The target is a BrnT family toxin from the Microgenomates group.

Target sequence: MKFKDLAGFDWNKANKQKNLVKHKVYYKECEEVFFNKPLIFFQDEKHSLKEKRYGVFGQTNNKRLLTIIFTIRNNKVRAISARDQNKKERKQYEQN

Starting minibinder sequence: QSFRDRFRELLRKFGGEFSREFSSPRRYFEEGRRLIVFDSNLTKKEALEFTRIVVDFLDELSQ

Folding the sequences together gives this model.
């Protein structure tokens, strides 16, 4: 059941620009979330019809609270969406 | 078998191959969502390894 370690993050111009323009989230902030504590992982049931998607609540190095929806492609984390946590998510995250 | 028990079994399987900081992570369920809370210091490589393990576990639970 154990698979190969993840090789990092899968970025292209389109998904970097989408998150930056739409949510003002720089791609390096997305990476920081995976390396800072605490992390709360969840399955994204709304978008898991054909491609498995997962979610994470976390924080950047500067304590910015983000929600990231991601998938795994070619042993890399592919960020689909990255945005600031909403009020409900922040309440849940800050209680951990 | 509960979600928490299955996750603990998975962590024991990978804990010795993973950082010892990983041996006592906090977990909880909430209504209708499966949440895995992690609150340990890890290197970047260890954090990616943990992310893979969690993703595989979530996939296993969704079958």
């Amino acid at each position: 059941m154990k698979f190969k370690d993840l090789a990092g993050f899968d970025w292209n111009k389109a998904n970097k620009q989408k998150n930056l323009v739409k949510h003002k989230v720089y791609y390096k902030e997305c990476e920081e979330v995976f390396f800072n504590k605490p992390l709360i992982f969840f399955q994204d049931e709304k978008h898991s019809l054909k491609e498995k998607r997962y979610g994470v609540f976390g924080q950047t190095n500067n304590k910015r609270l983000l929600t990231i929806i991601f998938t795994i492609r070619n042993n890399k984390v592919r960020a689909i969406s990255a945005r600031d946590q909403n009020k409900k998510e922040r309440k849940q995250y800050e209680q951990n | 078998q509960s979600f928490r028990d299955r996750f603990r079994e998975l962590l024991r399987k990978f804990g010795g191959e993973f950082s010892r900081e990983f041996s006592s992570p906090r977990r909880y369920f909430e209504e209708g969502r499966r949440l895995i809370v992690f609150d340990s210091n890890l290197t970047k490589k260890e954090a990616l390894e943990f992310t893979r393990i969690v993703v595989d576990f979530l996939d296993e639970l969704s079958q």

The structures and effects below come from a structural model, so they are plausible predictions that no experiment has checked.

## Strand position 35

The first candidate, L35Y in the binder's second strand, is a better predicted binder. Leucine rests on target I40 and F42. Tyrosine keeps both and reaches target F57 and Q92, so its larger ring probably covers this mostly nonpolar patch more fully. Binder R26 also gains a hydrogen bond to target N96, and binder E31 a salt bridge to target K88. This candidate becomes the baseline.

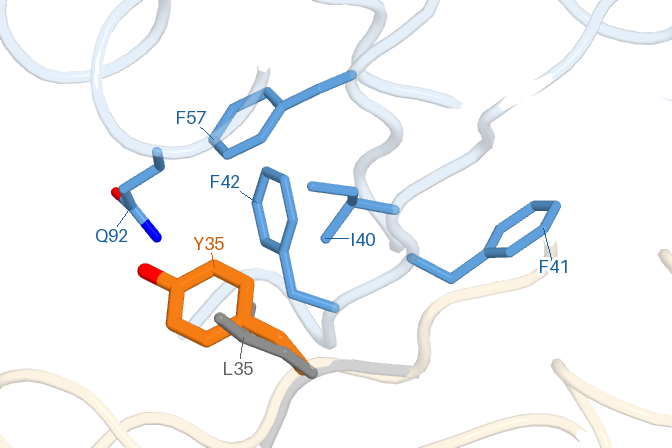
L35Y beside target I40, F42, F57 and Q92, with the old side chain gray, the new one orange and target residues blue. Here and below, any dashes link polar atoms that lie close in one sampled model; some don't hold up in repeat predictions, and the text doesn't count them.

## Positions 21 and 28

With E21I and Y28R, predicted affinity is lower. Binder loop position 21 stays off the target either way. In the first strand, Y28 leans on target I40 and hydrogen-bonds to Q92, while arginine holds neither. That loss is the likelier cause, though the swaps are not separated.

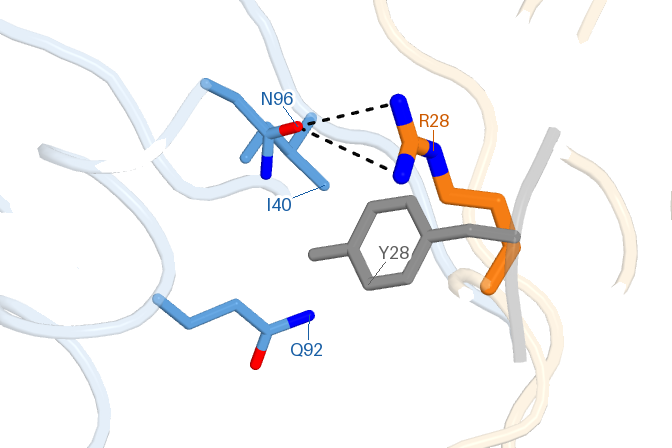
Y28R near target I40, Q92 and N96.

## Positions 13 and 35

K13Q with Y35G is strongly disfavored by the calculation. Position 13, in the binder's first helix, has no lasting target contact before or after. Glycine gives up the tyrosine's patch and only grazes target F41 and F42. Its flexibility may also loosen the strand.

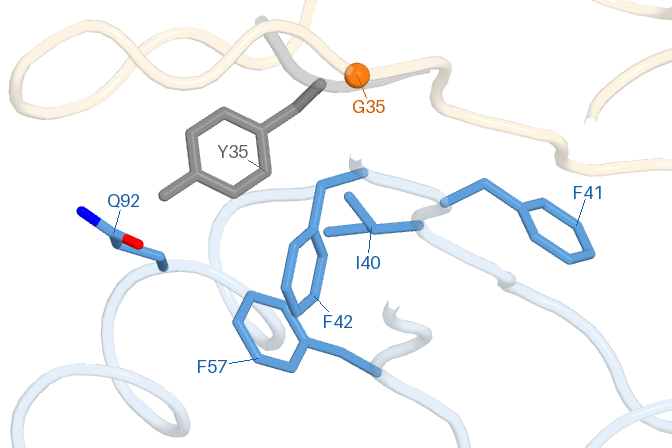
Y35G with target I40, F41, F42, F57 and Q92.

## Strand position 37

V37I is predicted to bind worse. Both side chains lie against target I40 and N96, so the contacts do not explain the drop. The added carbon may simply fit less well.

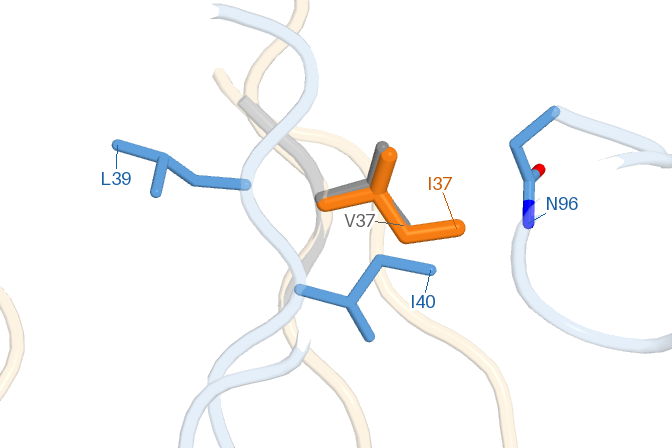
V37I beside target L39, I40 and N96.

## Helix position 44

K44L is predicted to be very harmful. In the binder's second helix, K44 lies against target F35, and with leucine the model cannot place the binder reliably. Lysine may suit the site because its long chain can touch a ring while its charge stays in water.

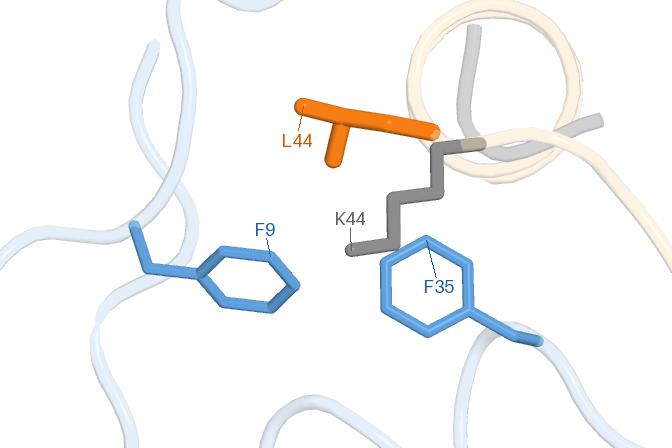
K44L near target F9 and F35.

## Positions 35 and 51

Y35R plus T51I gives a much poorer predicted binder. Arginine keeps target I40 and F42 and hydrogen-bonds to Q92, but loses F57. Binder helix residue T51 nestles among target L6, F34, F41 and F70, and isoleucine adds V77. Meanwhile, binder Y28 and E31 lose their polar links to target Q92 and K88. Either swap could be responsible.

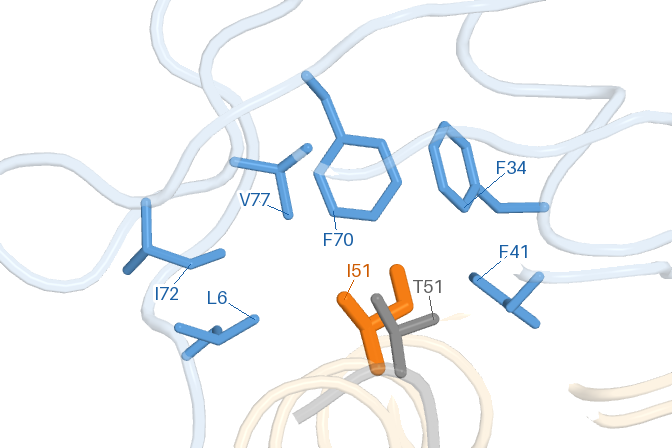
T51I among target L6, F34, F41, F70 and V77.

## Positions 15 and 28

The calculation disfavors G15D with Y28E. Binder loop position 15 remains clear of the target. Glutamate at 28 only brushes target Q92, lacking the tyrosine's hydrogen bond and its contact with I40. As with arginine, a charged side chain seems a poor substitute for this ring.

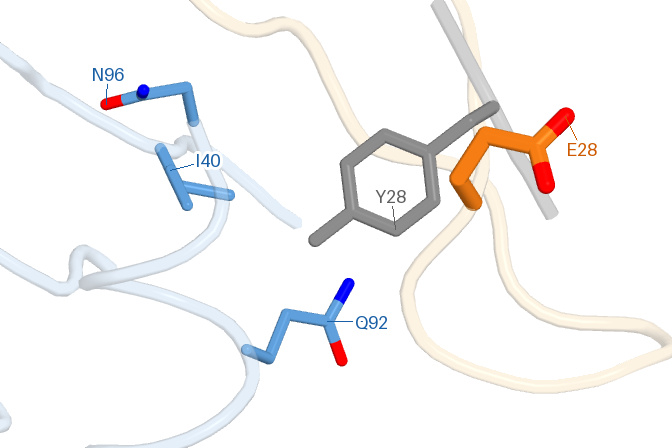
Y28E near target I40, Q92 and N96.

## Positions 35 and 52

Predicted affinity falls sharply with Y35W and R52I. Tryptophan touches the same target residues as tyrosine, but binder Y28 loses its bond to target Q92. In the second helix, isoleucine keeps target L6 and gains I72, while giving up arginine's contact and backbone hydrogen bond with target F3. Ring bulk, the lost bonds or both may be to blame.

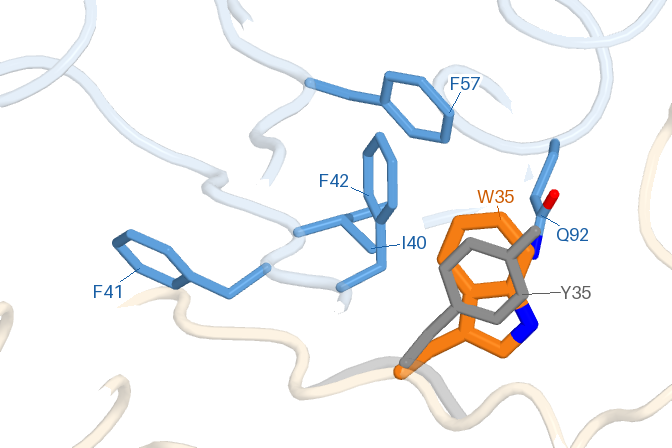
Y35W with target I40, F42, F57 and Q92.

## Positions 31 and 35

E31R with Y35E is predicted to bind far worse. Reversing the charge at binder loop position 31 removes the salt bridge to target K88. Glutamate at 35 touches target I40 and hydrogen-bonds to Q92 but abandons F42 and F57, plausibly because a carboxylate suits aromatic surface poorly.

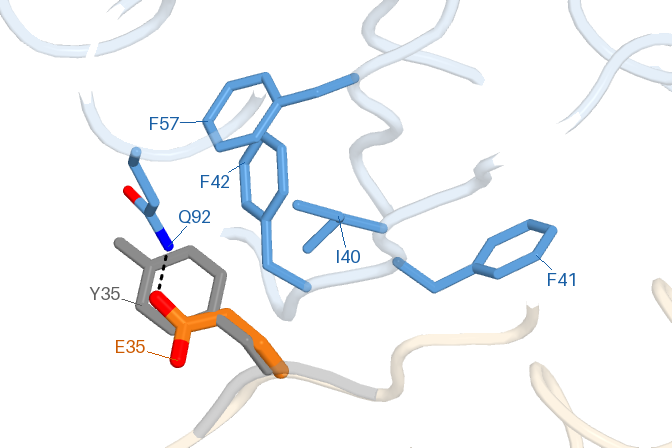
Y35E with target I40, F42, F57 and Q92.

## Positions 44 and 48

The K44Y and L48W candidate is a far poorer predicted binder. In the baseline, both helix positions touch target F35, and L48 also meets target L6 and F9. The candidate has no dependable placement, so crowding by the larger rings is only a guess.

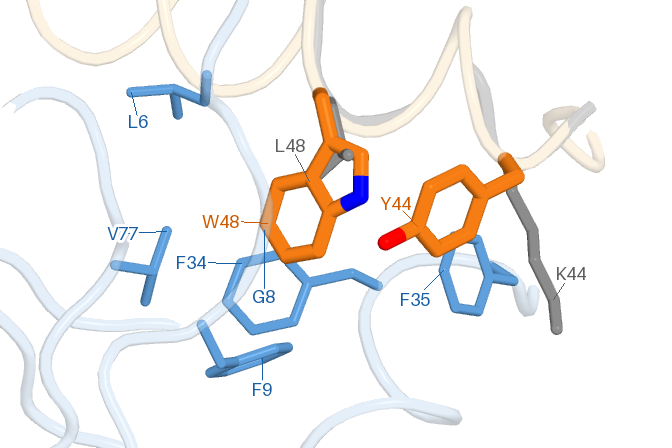
K44Y and L48W near target L6, F9, F34 and F35.

## Positions 35 and 41

Together, Y35R and N41D are predicted to be harmful. In the binder's loop, aspartate turns a simple contact with target K37 into a salt bridge. Arginine touches target I40 and takes over the Q92 hydrogen bond from binder Y28, but leaves target F42 and F57. The new charge pair apparently cannot offset the missing ring.

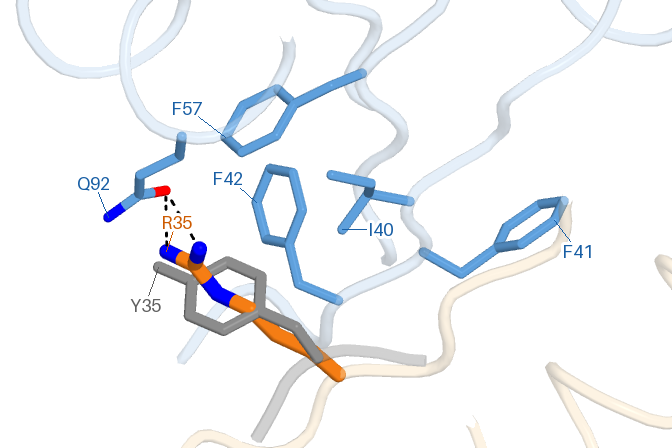
Y35R with target I40, F42, F57 and Q92.

## Helix position 55

V55T lowers predicted affinity. Threonine has nearly valine's shape and still sits against target Y54 and F70, while binder R26 loses its bond to target N96. A hydroxyl beside these rings may carry a cost in this baseline, but the local contacts show no clear cause.

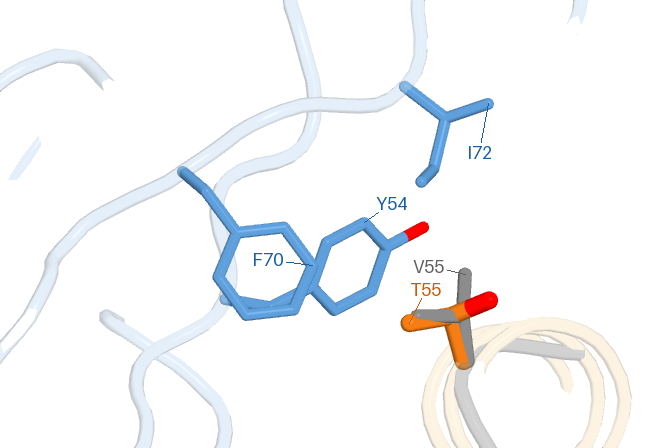
V55T beside target Y54, F70 and I72.

## Positions 14 and 26

F14R with R26T is favored by the calculation. In the binder's first helix, F14 rests on target F3, whereas arginine only skims target F3 and D5. Threonine in the first strand drops the hydrogen bond to target N96, which thus appears dispensable. Binder F38 gains contact with target F41 as binder F50 loses it. These changes do not account for the gain, and both swaps enter the baseline.

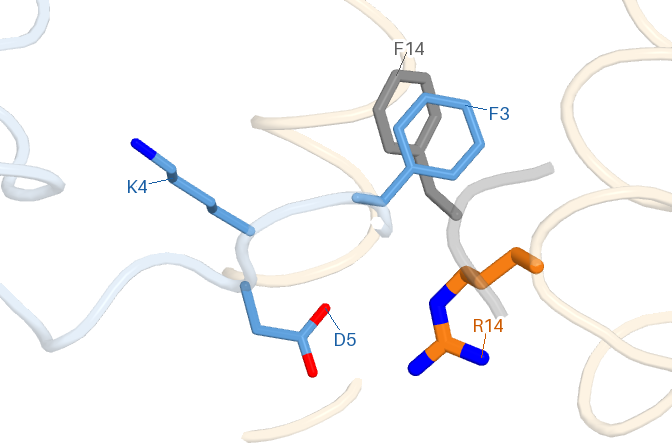
F14R near target F3, K4 and D5.

## Positions 47 and 55

The pair A47R and V55T is predicted to be very harmful. In the baseline helix, A47 sits against target F35, and V55 against target Y54, F70 and I72. The model finds no trustworthy arrangement for the candidate. Arginine may be too large for alanine's place, though its effect is not isolated.

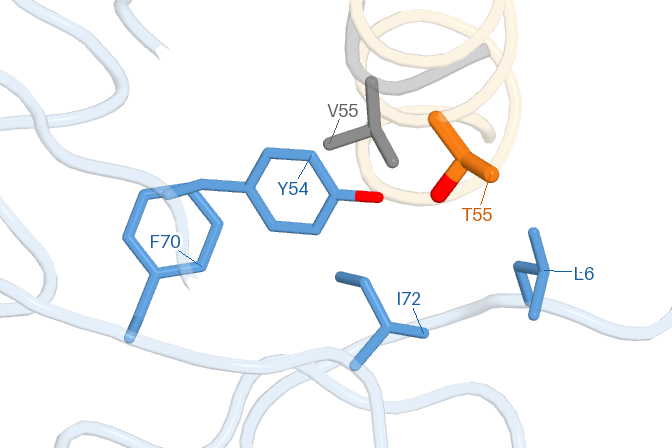
V55T near target L6, Y54, F70 and I72.

## Helix position 58

L58I makes a poorer predicted binder. Leucine touches target F42 and Y54, while isoleucine trades F42 for the polar Q43. Farther off, binder Y28 and E30 lose contact with target I40 and Q92, respectively. Branching closer to the backbone may fit this helix site less well.

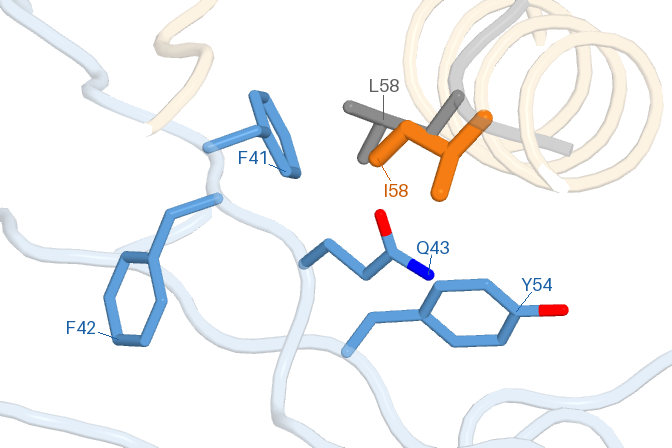
L58I with target F41, F42, Q43 and Y54.

## Positions 34 and 55

Combining R34N and V55T raises predicted affinity. Binder strand position 34 only grazes target F41, F42 and Q43 with either side chain, and threonine keeps valine's contacts with target Y54, F70 and I72. Binder F50 regains target F41, binder R52 reaches target I72, and binder Y35 trades target F57 for Q92.

Since V55T alone is disfavored in an earlier baseline, the gain may come from R34N or from the combination. Both swaps carry forward.

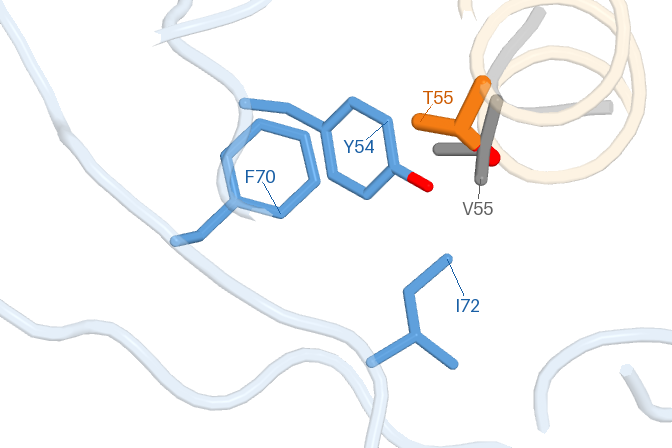
V55T against target Y54, F70 and I72.

## Strand position 38

The calculation strongly disfavors F38D. The backbone of binder F38 hydrogen-bonds to that of target L39, and with aspartate the binder's placement becomes uncertain. Aspartate can make the same backbone bond in principle, but it is a poor strand former and may destabilize the pairing.

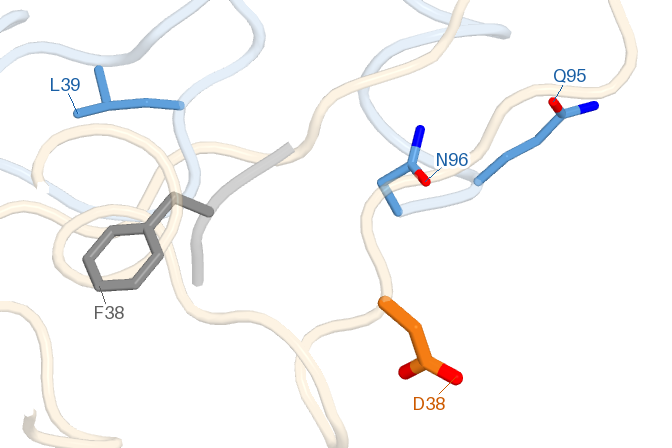
F38D, laid onto the baseline's pose, near target L39, Q95 and N96.

## Positions 47 and 58

With A47R and L58I, the design is predicted to bind much worse. Arginine keeps target F35 and hydrogen-bonds to the backbone of target N36. Isoleucine retains target F41 and F42 and adds Q43 and Y54, while binder T55 loses target I72. The mostly richer contacts do not explain the result, but both candidates carrying A47R fare very poorly.

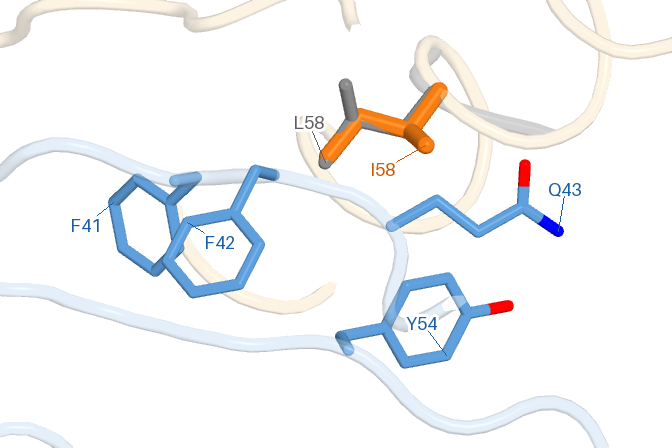
L58I with target F41, F42, Q43 and Y54.

## Positions 3 and 62

Predicted affinity is lower for F3V with S62N. Binder position 3 has no persistent target contact, so valine might instead disturb the binder's own fold. At the end of the second helix, asparagine keeps serine's hydrogen bond to target Q43 and also leans on it. Binder R52 loses target I72, but no clear cause emerges.

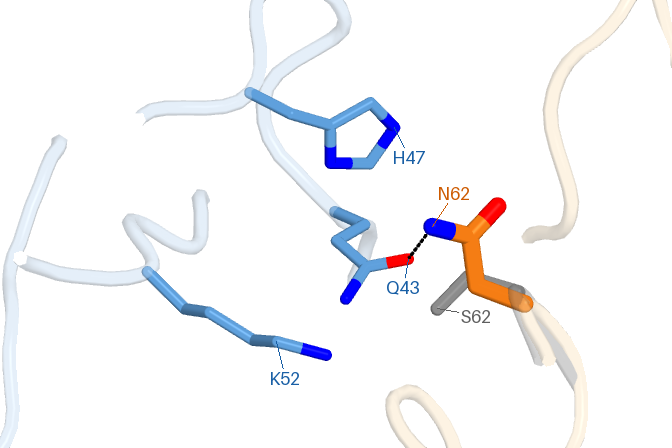
S62N near target Q43, H47 and K52.

## What the target favors

The best design carries F14R, R26T, R34N, L35Y and V55T. It is a far better predicted binder than the start, and its interface is modelled with confidence.

Final sequence: QSFRDRFRELLRKRGGEFSREFSSPTRYFEEGRNYIVFDSNLTKKEALEFTRIVTDFLDELSQ

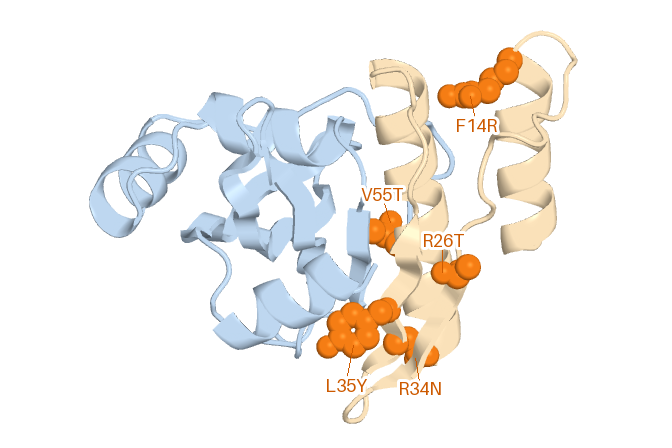
The final complex, with the target pale blue, the binder pale orange and side chains that differ from the start as orange spheres.

The predictions favor a binder strand paired with the target's own, with binder I36 and F38 bonding backbone to backbone with target F41 and L39. Tyrosine at binder 35, covering target I40, F42 and Q92, is the only gain traced to a single swap. Nearby, the preferred binder residues are valine at 37, tyrosine at 28 to hydrogen-bond with target Q92, and glutamate at 31 opposite target K88.

The binder's second helix covers a largely hydrophobic target surface that includes L6, F9, F34, F35, F41, Y54 and F70. Here the predictions favor binder K44, a small A47, leucines at 48 and 58, and compact residues at 51 and 55, where threonine's value depends on context. Binder R52, D59 and S62 supply hydrogen bonds to target N75, Y54 and Q43.

The calculation disfavors leucine at binder 44, isoleucine at 37 or 58, and aspartate at 38. On the weaker evidence of paired swaps, it also disfavors replacing either tyrosine or adding bulk at 47, 48 or 51. Extra contacts alone are a poor guide, since several candidates gain them and are still predicted to bind worse.